# Design review: a minibinder against Brucella abortus BruAb1_0366

The starting design was a helical minibinder of 72 residues, modelled with its third helix lying across the strands and loops of the invasion protein B homolog BruAb1_0366 from Brucella abortus biovar 1.

Target sequence: ASLPGGASTLQETYQDWTVSCQSQKDTTACVMRQEQSSAQTGQRVLTAELRNVAGGKVDGVLLMPFGLDLAKGASLKIDDTAGPNLTFSTCLPQGCLAPVSFDAKQVAALKSGTNINVTTTALSPSQPVAFKISLKGFGAALDRIQALTK

Starting binder sequence: SREEFQKKLFKFIEELRESGEITEKMENFYKKLFREFGPEALKQFFYVMSKNGGKYQKAYKKLLDFFLKYYN

Structure prediction before any mutation:
């Protein structure tokens, strides 16, 4: 597969999701990304980077702030529907990573939903910490990736 | 300088602990987070906590305000 006009890269924004693709020879790889930042501090708070996988599935990573209780992981809901539970894998200078996989049924919920609700736990004091990942534009971004990687 | 900011920040954290606004465990955790991951990571954590409810939300807002006032 190749990108439009034979381009080596592509970046397109679909509401709250940005599609980024790179093409090398006959292979095109795309991700969709949402980055949430605080206007108050100018800092990134959460990044979601997802990709299309065979079988109508989506996987990727969430990059979350330091200070969370990593042993307790993260719990996801797609609006009010149960989603996957995540285990943190490692911490980088930019934050701590939790890999995520959505099966085809969950992907359908993502395409029709409003938010992914993420619940984590702060390490000290131990208390719930919630994040929301907007699904505005998720379906359009995923459809675009699927079209570009065919 | 980073050393001078750290000194002021840690003193402020200690004052909050002495006043009972945060616990000794919280004080030690923030100092550890600063030393291991730096001031930006701690600022990010205080921001996140200041937007979440809980018993210590007021303290987190004070800690974030300290960063916004004294840390470029």
């Amino acid at each position: 597969a190749s990108l439009p006009g034979g381009a080596s890269t592509l970046q397109e924004t679909y509401q709250d999701w940005t599609v980024s693709c790179q093409s090398q020879k006959d292979t095109t790889a795309c991700v969709m990304r949402q980055e949430q930042s605080s206007a108050q501090t100018g800092q990134r708070v959460l990044t979601a980077e997802l990709r299309n996988v065979a079988g109508g599935k989506v996987d990727g990573v969430l990059l979350m702030p330091f200070g969370l209780d990593l042993a307790k992981g993260a719990s996801l809901k797609i609006d009010d529907t149960a989603g996957p539970n995540l285990t943190f894998s490692t911490c980088l200078p930019q934050g701590c990573l939790a890999p995520v996989s959505f099966d085809a049924k969950q992907v359908a919920a993502l395409k029709s939903g409003t938010n992914i609700n993420v619940t984590t736990t702060a390490l000290s004091p131990s208390q719930p910490v919630a994040f929301k990942i907007s699904l505005k534009g998720f379906g359009a971004a995923l459809d675009r990736i699927q079209a570009l990687t065919k | 300088s980073r050393e001078e900011f750290q000194k002021k920040l840690f003193k402020f954290i200690e004052e909050l602990r002495e006043s009972g606004e945060i616990t000794e465990k919280m004080e030690n955790f923030y100092k550890k987070l600063f030393r291991e991951f730096g001031p930006e990571a701690l600022k990010q954590f205080f921001y996140v906590m200041s937007k979440n409810g809980g018993k210590y939300q007021k303290a987190y807002k004070k800690l974030l305000d300290f960063f916004l006032k004294y840390y470029n």

Along helix 3, the binder's E40, K43, Q44 and Y47 met a largely polar stretch of the target from S38 to V45, while A41, F45, V48 and M49 covered a more hydrophobic surface that included the target's P65, F66, A122, V129 and F131. Helix 2 rested against the target loops around F66 and S124, and helix 4 reached the target's Q40. Every structure and outcome here was computed by predicting the complex and assessing its interface, and none was measured.

## 1. Positions 49 and 53

Replacing M with L at position 49 and G with Y at position 53 was predicted to impair binding, so the starting design remained the current lead. M49 had lain against the target's A122, Q127 and V129, and the backbone of G53, in the following loop, had hydrogen-bonded to that same Q127. The variant could not be placed reliably. Branched leucine may have lacked methionine's reach, or the loop may have needed glycine's flexibility, but the pair left the cause open.

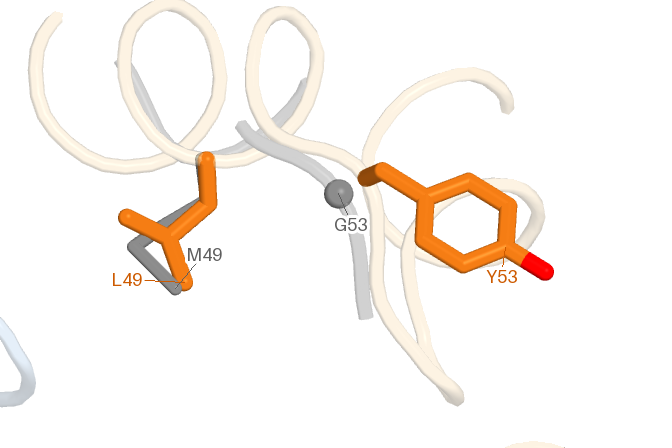
M to L at position 49 and G to Y at position 53, with the old binder laid onto the new pose; old side chains are gray, new ones orange and target residues blue, though none is near enough to appear here. Dashes in these pictures mark polar contacts in a single prediction; the discussion ignores those that don't recur across predictions.

## 2. Position 52

N to Q at position 52 was predicted to improve binding and was carried forward. In the loop after helix 3, both residues touched the target's V129 and hydrogen-bonded to the backbone of its A130. The longer glutamine may have reached that strand more comfortably, but the contacts did not explain the gain, particularly as the binder's G53 lost its bond to the target's Q127.

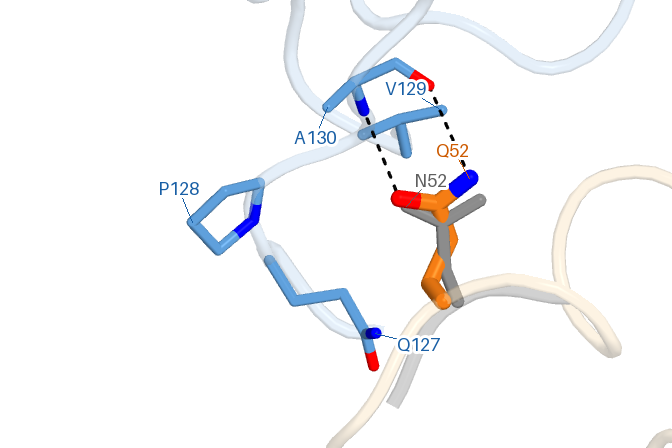
N to Q at position 52, beside the target's Q127, P128, V129 and A130.

## 3. Positions 44 and 45

Together, Q to L at position 44 and F to M at position 45 were predicted to impair binding severely, and both were dropped. In the middle of helix 3, Q44 had hydrogen-bonded to the target's Q43 and R44, while F45 had covered its G67 and A122. No dependable arrangement emerged afterward. Leucine cannot form side-chain hydrogen bonds and methionine has no flat ring, so either loss could have mattered.

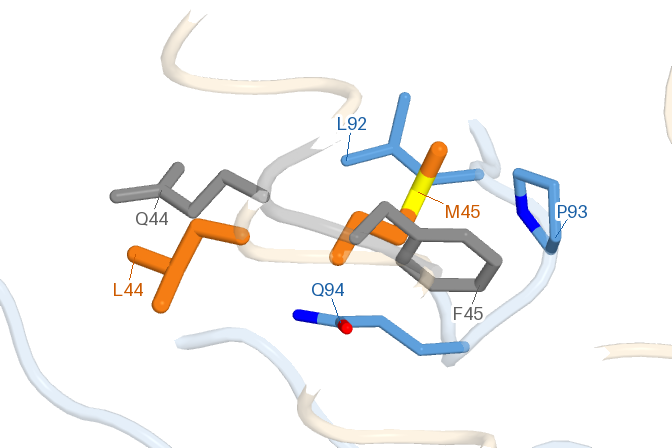
Q to L at position 44 and F to M at position 45, with the old binder overlaid on the new pose near the target's L92, P93 and Q94.

## 4. Position 43

The replacement of K with E at position 43 greatly impaired predicted binding and was not kept. This helix 3 lysine had rested on the target's Q43, and with glutamate the binder's placement became uncertain. The shorter side chain may have given up useful packing, or its negative charge may have repelled the binder's own E40, a turn away.

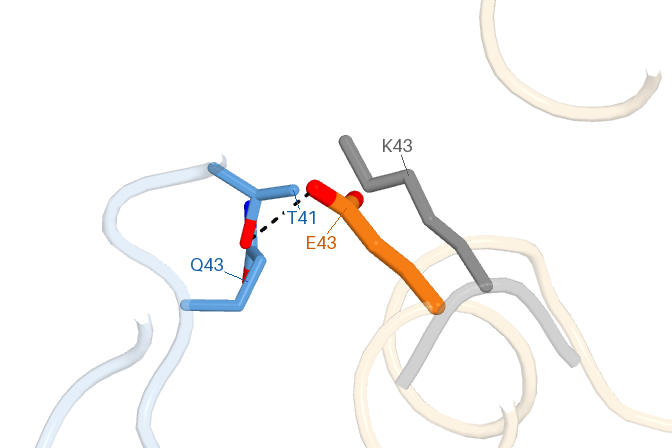
K to E at position 43, with the target's T41 and Q43.

## 5. Position 64

L to Q at position 64 was predicted to impair binding, so leucine stayed. Both versions of this helix 4 residue only grazed the target's Q40 and T41. Elsewhere, the binder's E40 and Q44 lost hydrogen bonds to the target's Q43, although Q44 gained packing on the target's Q43 and R44, and the binder's L33 reached the target's G67. Leucine may therefore have acted indirectly, by supporting helix 3.

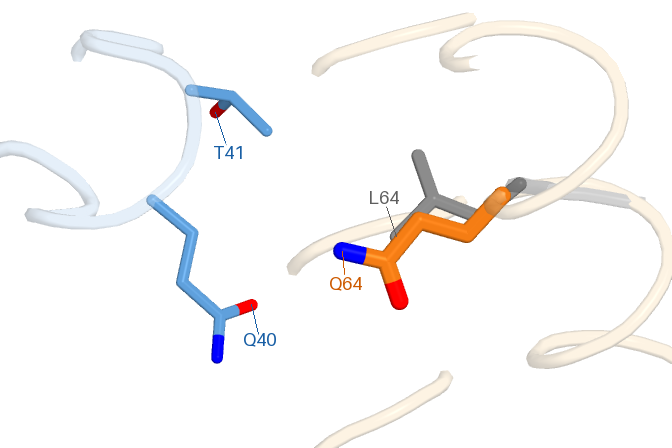
L to Q at position 64, near the target's Q40 and T41.

## 6. Position 68

Changing L to R at position 68 impaired predicted binding, and the current lead stood. From helix 4, leucine had leaned on the target's Q40, whereas arginine found no lasting partner. The binder's K43 and Q44 gained hydrogen bonds to the target backbone, but its E40 lost a bond to the target's Q43, and its Y47 and M49 left the target's T41 and V129, respectively. Losing a hydrophobic support at the edge may have shifted the wider interface.

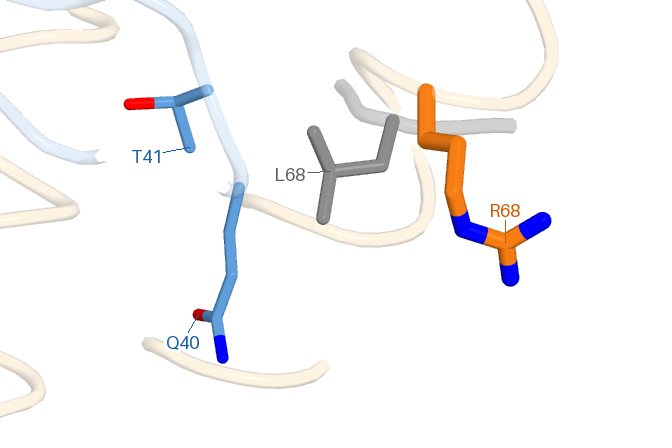
L to R at position 68, with the target's Q40 and T41.

## 7. Positions 43 and 45

This step combined K to L at position 43 with F to E at position 45 and was predicted to impair binding sharply. Neither replacement was retained. K43 had contacted the target's Q43, and F45 its G67 and A122, but the variant had no trustworthy placement. Burying a carboxylate against those small, uncharged residues would probably be costly, though the loss of lysine could also have contributed.

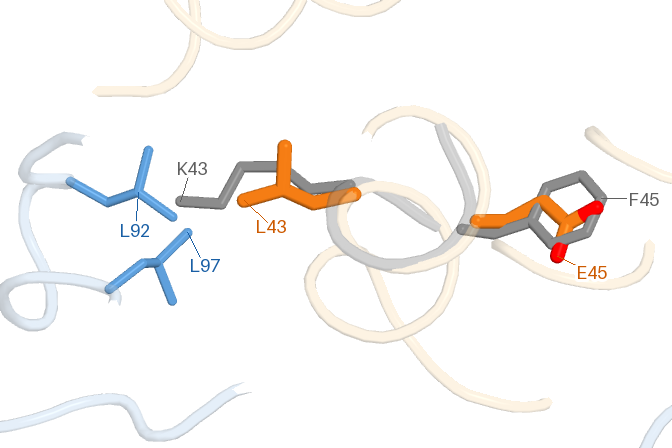
K to L at position 43 and F to E at position 45, with the old binder superimposed on the new pose near the target's L92 and L97.

## 8. Position 37

F to R at position 37 was predicted to improve binding greatly, and this variant became the current lead. Both residues lay against the target's F66 from helix 2, so no new partner accounted for the gain. Arginine can lay its chain and flat, charged tip against an aromatic ring while remaining partly in water, which may have suited this site.

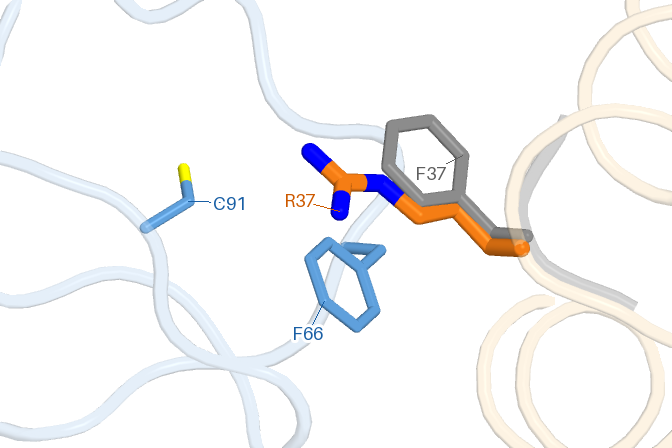
F to R at position 37, beside the target's F66 and C91.

## 9. Position 37

With R to P at position 37, predicted binding was impaired, and arginine was retained. Proline still touched the target's F66, suggesting that contact alone was insufficient. Its small ring offers less surface and no charge, and it may also have strained helix 2.

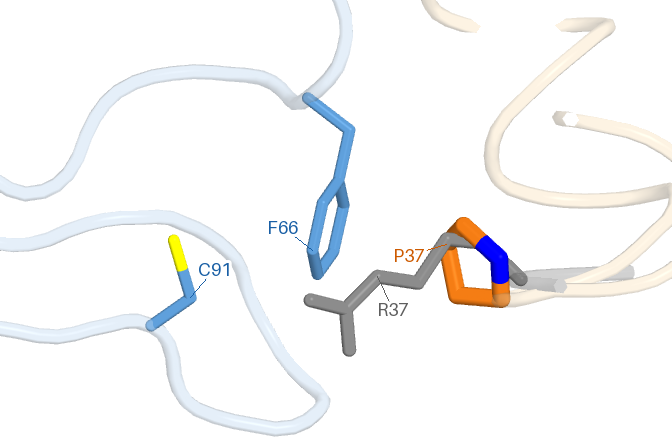
R to P at position 37, with the target's F66 and C91.

## 10. Position 25

K to N at position 25 left predicted binding essentially unchanged and was not adopted. Either side chain on helix 2 merely brushed the target's S124, consistent with a peripheral position where length and charge mattered little.

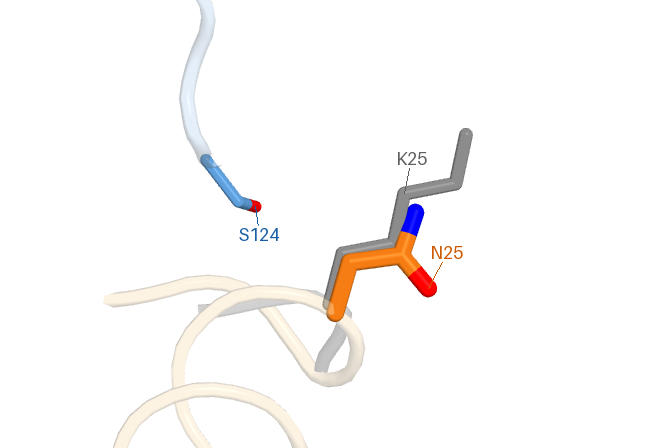
K to N at position 25, near the target's S124.

## 11. Positions 40 and 51

Pairing E to D at position 40 with K to Q at position 51 made little difference to predicted binding, and the current lead was kept. Early in helix 3, the shorter aspartate preserved the backbone hydrogen bond to the target's Q43 but lost the side-chain bond. The binder's Q44 also lost its backbone bond to that residue. At the helix's other end, K51 had only skimmed the target's Q40, and glutamine made no consistent contact. Either both replacements were tolerated or their effects cancelled.

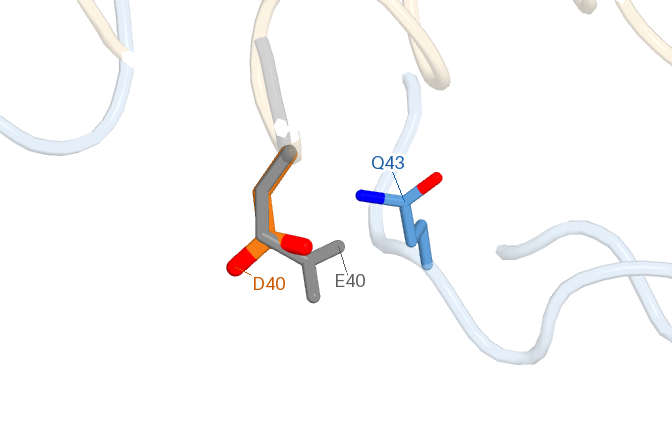
E to D at position 40, beside the target's Q43.

## 12. Positions 37 and 60

R to F at position 37, together with Y to H at position 60, was predicted to leave binding about the same, and the pair was not taken forward. Phenylalanine kept the contact with the target's F66. On helix 4, tyrosine had hardly reached the target's S124 and P125, whereas histidine settled against P125. The binder's M26 and M49 gained contacts on that loop, and its Q44 bonded to the backbone of the target's F66. Since arginine had been much preferred in step 8, histidine may have offset its removal.

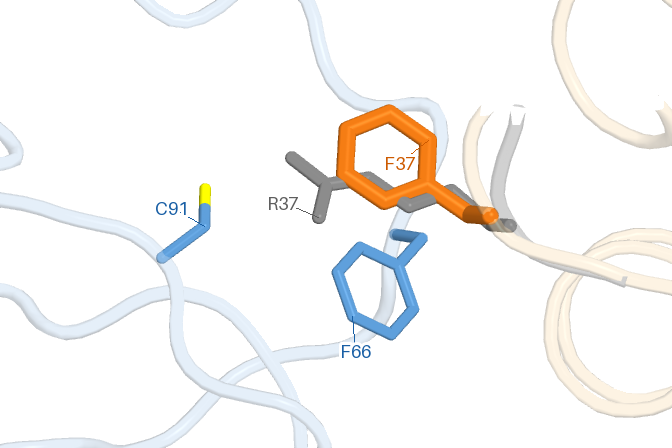
R to F at position 37, with the target's F66 and C91.

## 13. Position 37

R to V at position 37 was predicted to impair binding heavily and was discarded. Arginine had lain on the target's F66, but with valine the binder could not be positioned with confidence. Valine is short and branches close to the backbone, so it may have both reached the ring poorly and unsettled the helix.

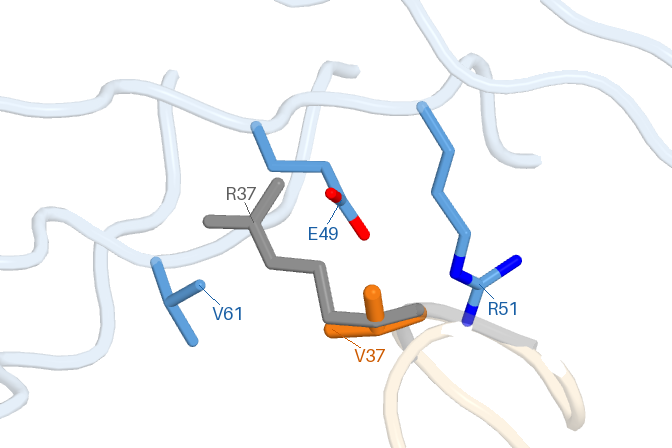
R to V at position 37, with the old binder laid over the new pose near the target's E49, R51 and V61.

## 14. Position 68

The change from L to S at position 68 impaired predicted binding and was set aside. Leucine's contact with the target's Q40 disappeared with the small, polar serine. The binder's Y47 gained a hydrogen bond to the target's S38, but its M49 again parted from the target's V129, suggesting a shift like that in step 6.

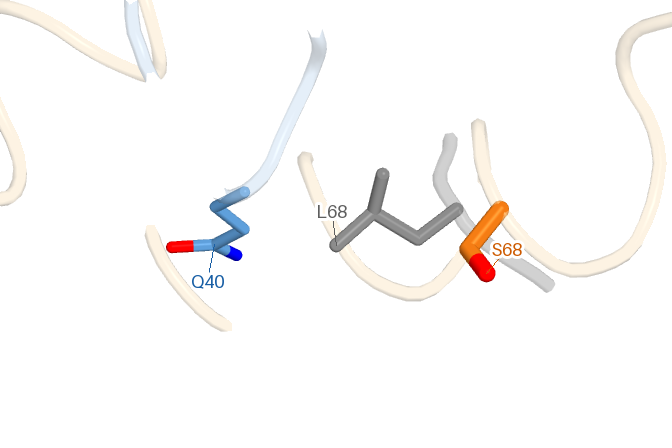
L to S at position 68, near the target's Q40.

## 15. Position 68

L to K at position 68 was also predicted to impair binding, leaving leucine in place. Lysine did not hold on to the target's Q40, and the binder's E40 and Q44 lost backbone bonds to the target's Q43. Its Y47 bonded to the target's S38, while its M49 exchanged the target's V129 for P125. Long and short polar residues had now fared similarly here, pointing to a preference for leucine's compact hydrophobic shape.

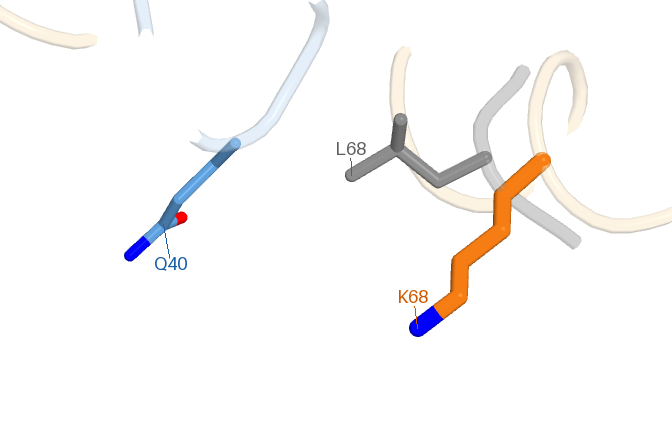
L to K at position 68, with the target's Q40.

## 16. Positions 40 and 60

Combining E to D at position 40 with Y to H at position 60 was predicted to improve binding, and both entered the current lead. D40 kept only the backbone bond to the target's Q43. H60 rested on the target's P125, which tyrosine had scarcely reached, and the binder's M49 joined it there. Read alongside steps 11 and 12, this suggested a benefit from closer packing around the proline, although neither replacement was tested alone.

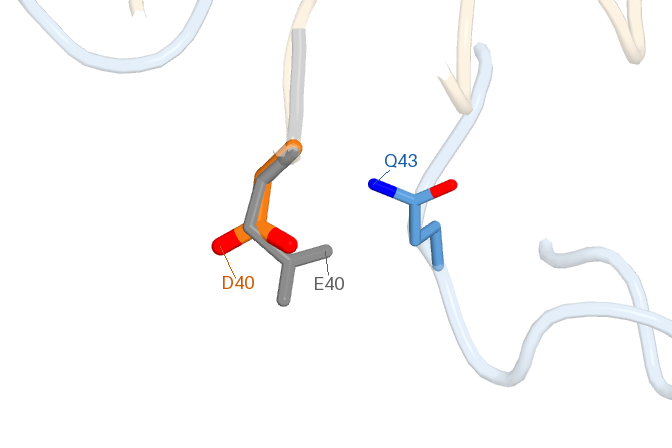
E to D at position 40, next to the target's Q43.

## 17. Position 44

Q to H at position 44 was predicted to impair binding strongly, so glutamine remained. Histidine still hydrogen-bonded to the target's Q43 and the backbone of its R44, and packed against both, but glutamine's backbone bond to Q43 and contact with the target's P65 were gone. The binder's D40 also lost its bond to the target's Q43, and its K43 let go of the target's T41. New contacts from the binder's Y47 to the target's S38 and from its L68 to T41 did not compensate. The rigid ring may have displaced the start of helix 3.

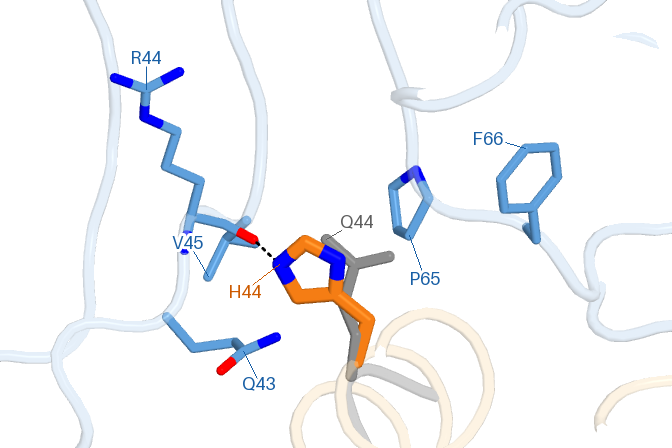
Q to H at position 44, among the target's Q43, R44, V45, P65 and F66.

## The final design and what the target wants

The best design came from step 16 and was predicted to bind far better than the start. It carried F to R at position 37, E to D at position 40, N to Q at position 52 and Y to H at position 60, and its interface was modelled with confidence.

Final binder sequence: SREEFQKKLFKFIEELRESGEITEKMENFYKKLFRERGPDALKQFFYVMSKQGGKYQKAHKKLLDFFLKYYN

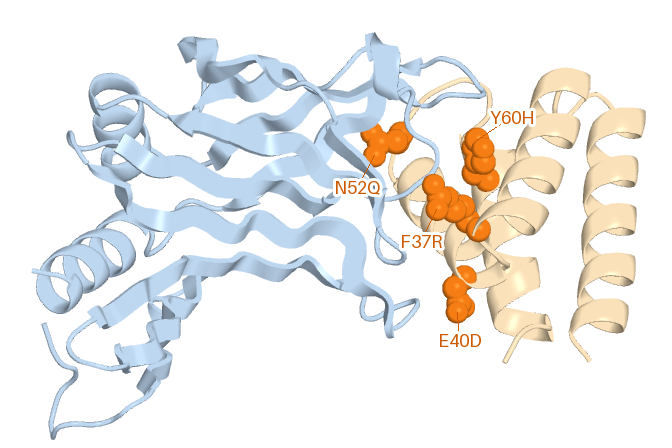
The whole final complex, with the target pale blue, the binder pale orange and the side chains that differ from the start as orange spheres.

The predictions favored a central helix with both polar and hydrophobic contacts. On the polar side, they favored a flexible amide at binder position 44, bonding to the backbone of the target's R44, and lysine at 43 against the target's T41 and Q43. Position 40 accepted either acidic residue. On the hydrophobic side, the binder's F45, V48 and M49 covered the target's P65, G67, A122, V129 and F131, though none was varied alone.

Around that core, the predictions favored arginine at binder position 37 on the target's F66, glutamine at 52 along its V129 and A130, leucine at 68 on its Q40, and a supporting leucine at 64. Histidine at 60, against the target's P125, probably helped as well.

They argued against glutamate at binder position 43, histidine at 44, valine or proline at 37, and the polar residues tried at 64 and 68. Replacements of the binder's F45, M49 and G53 also warranted caution, although that evidence came only from paired changes.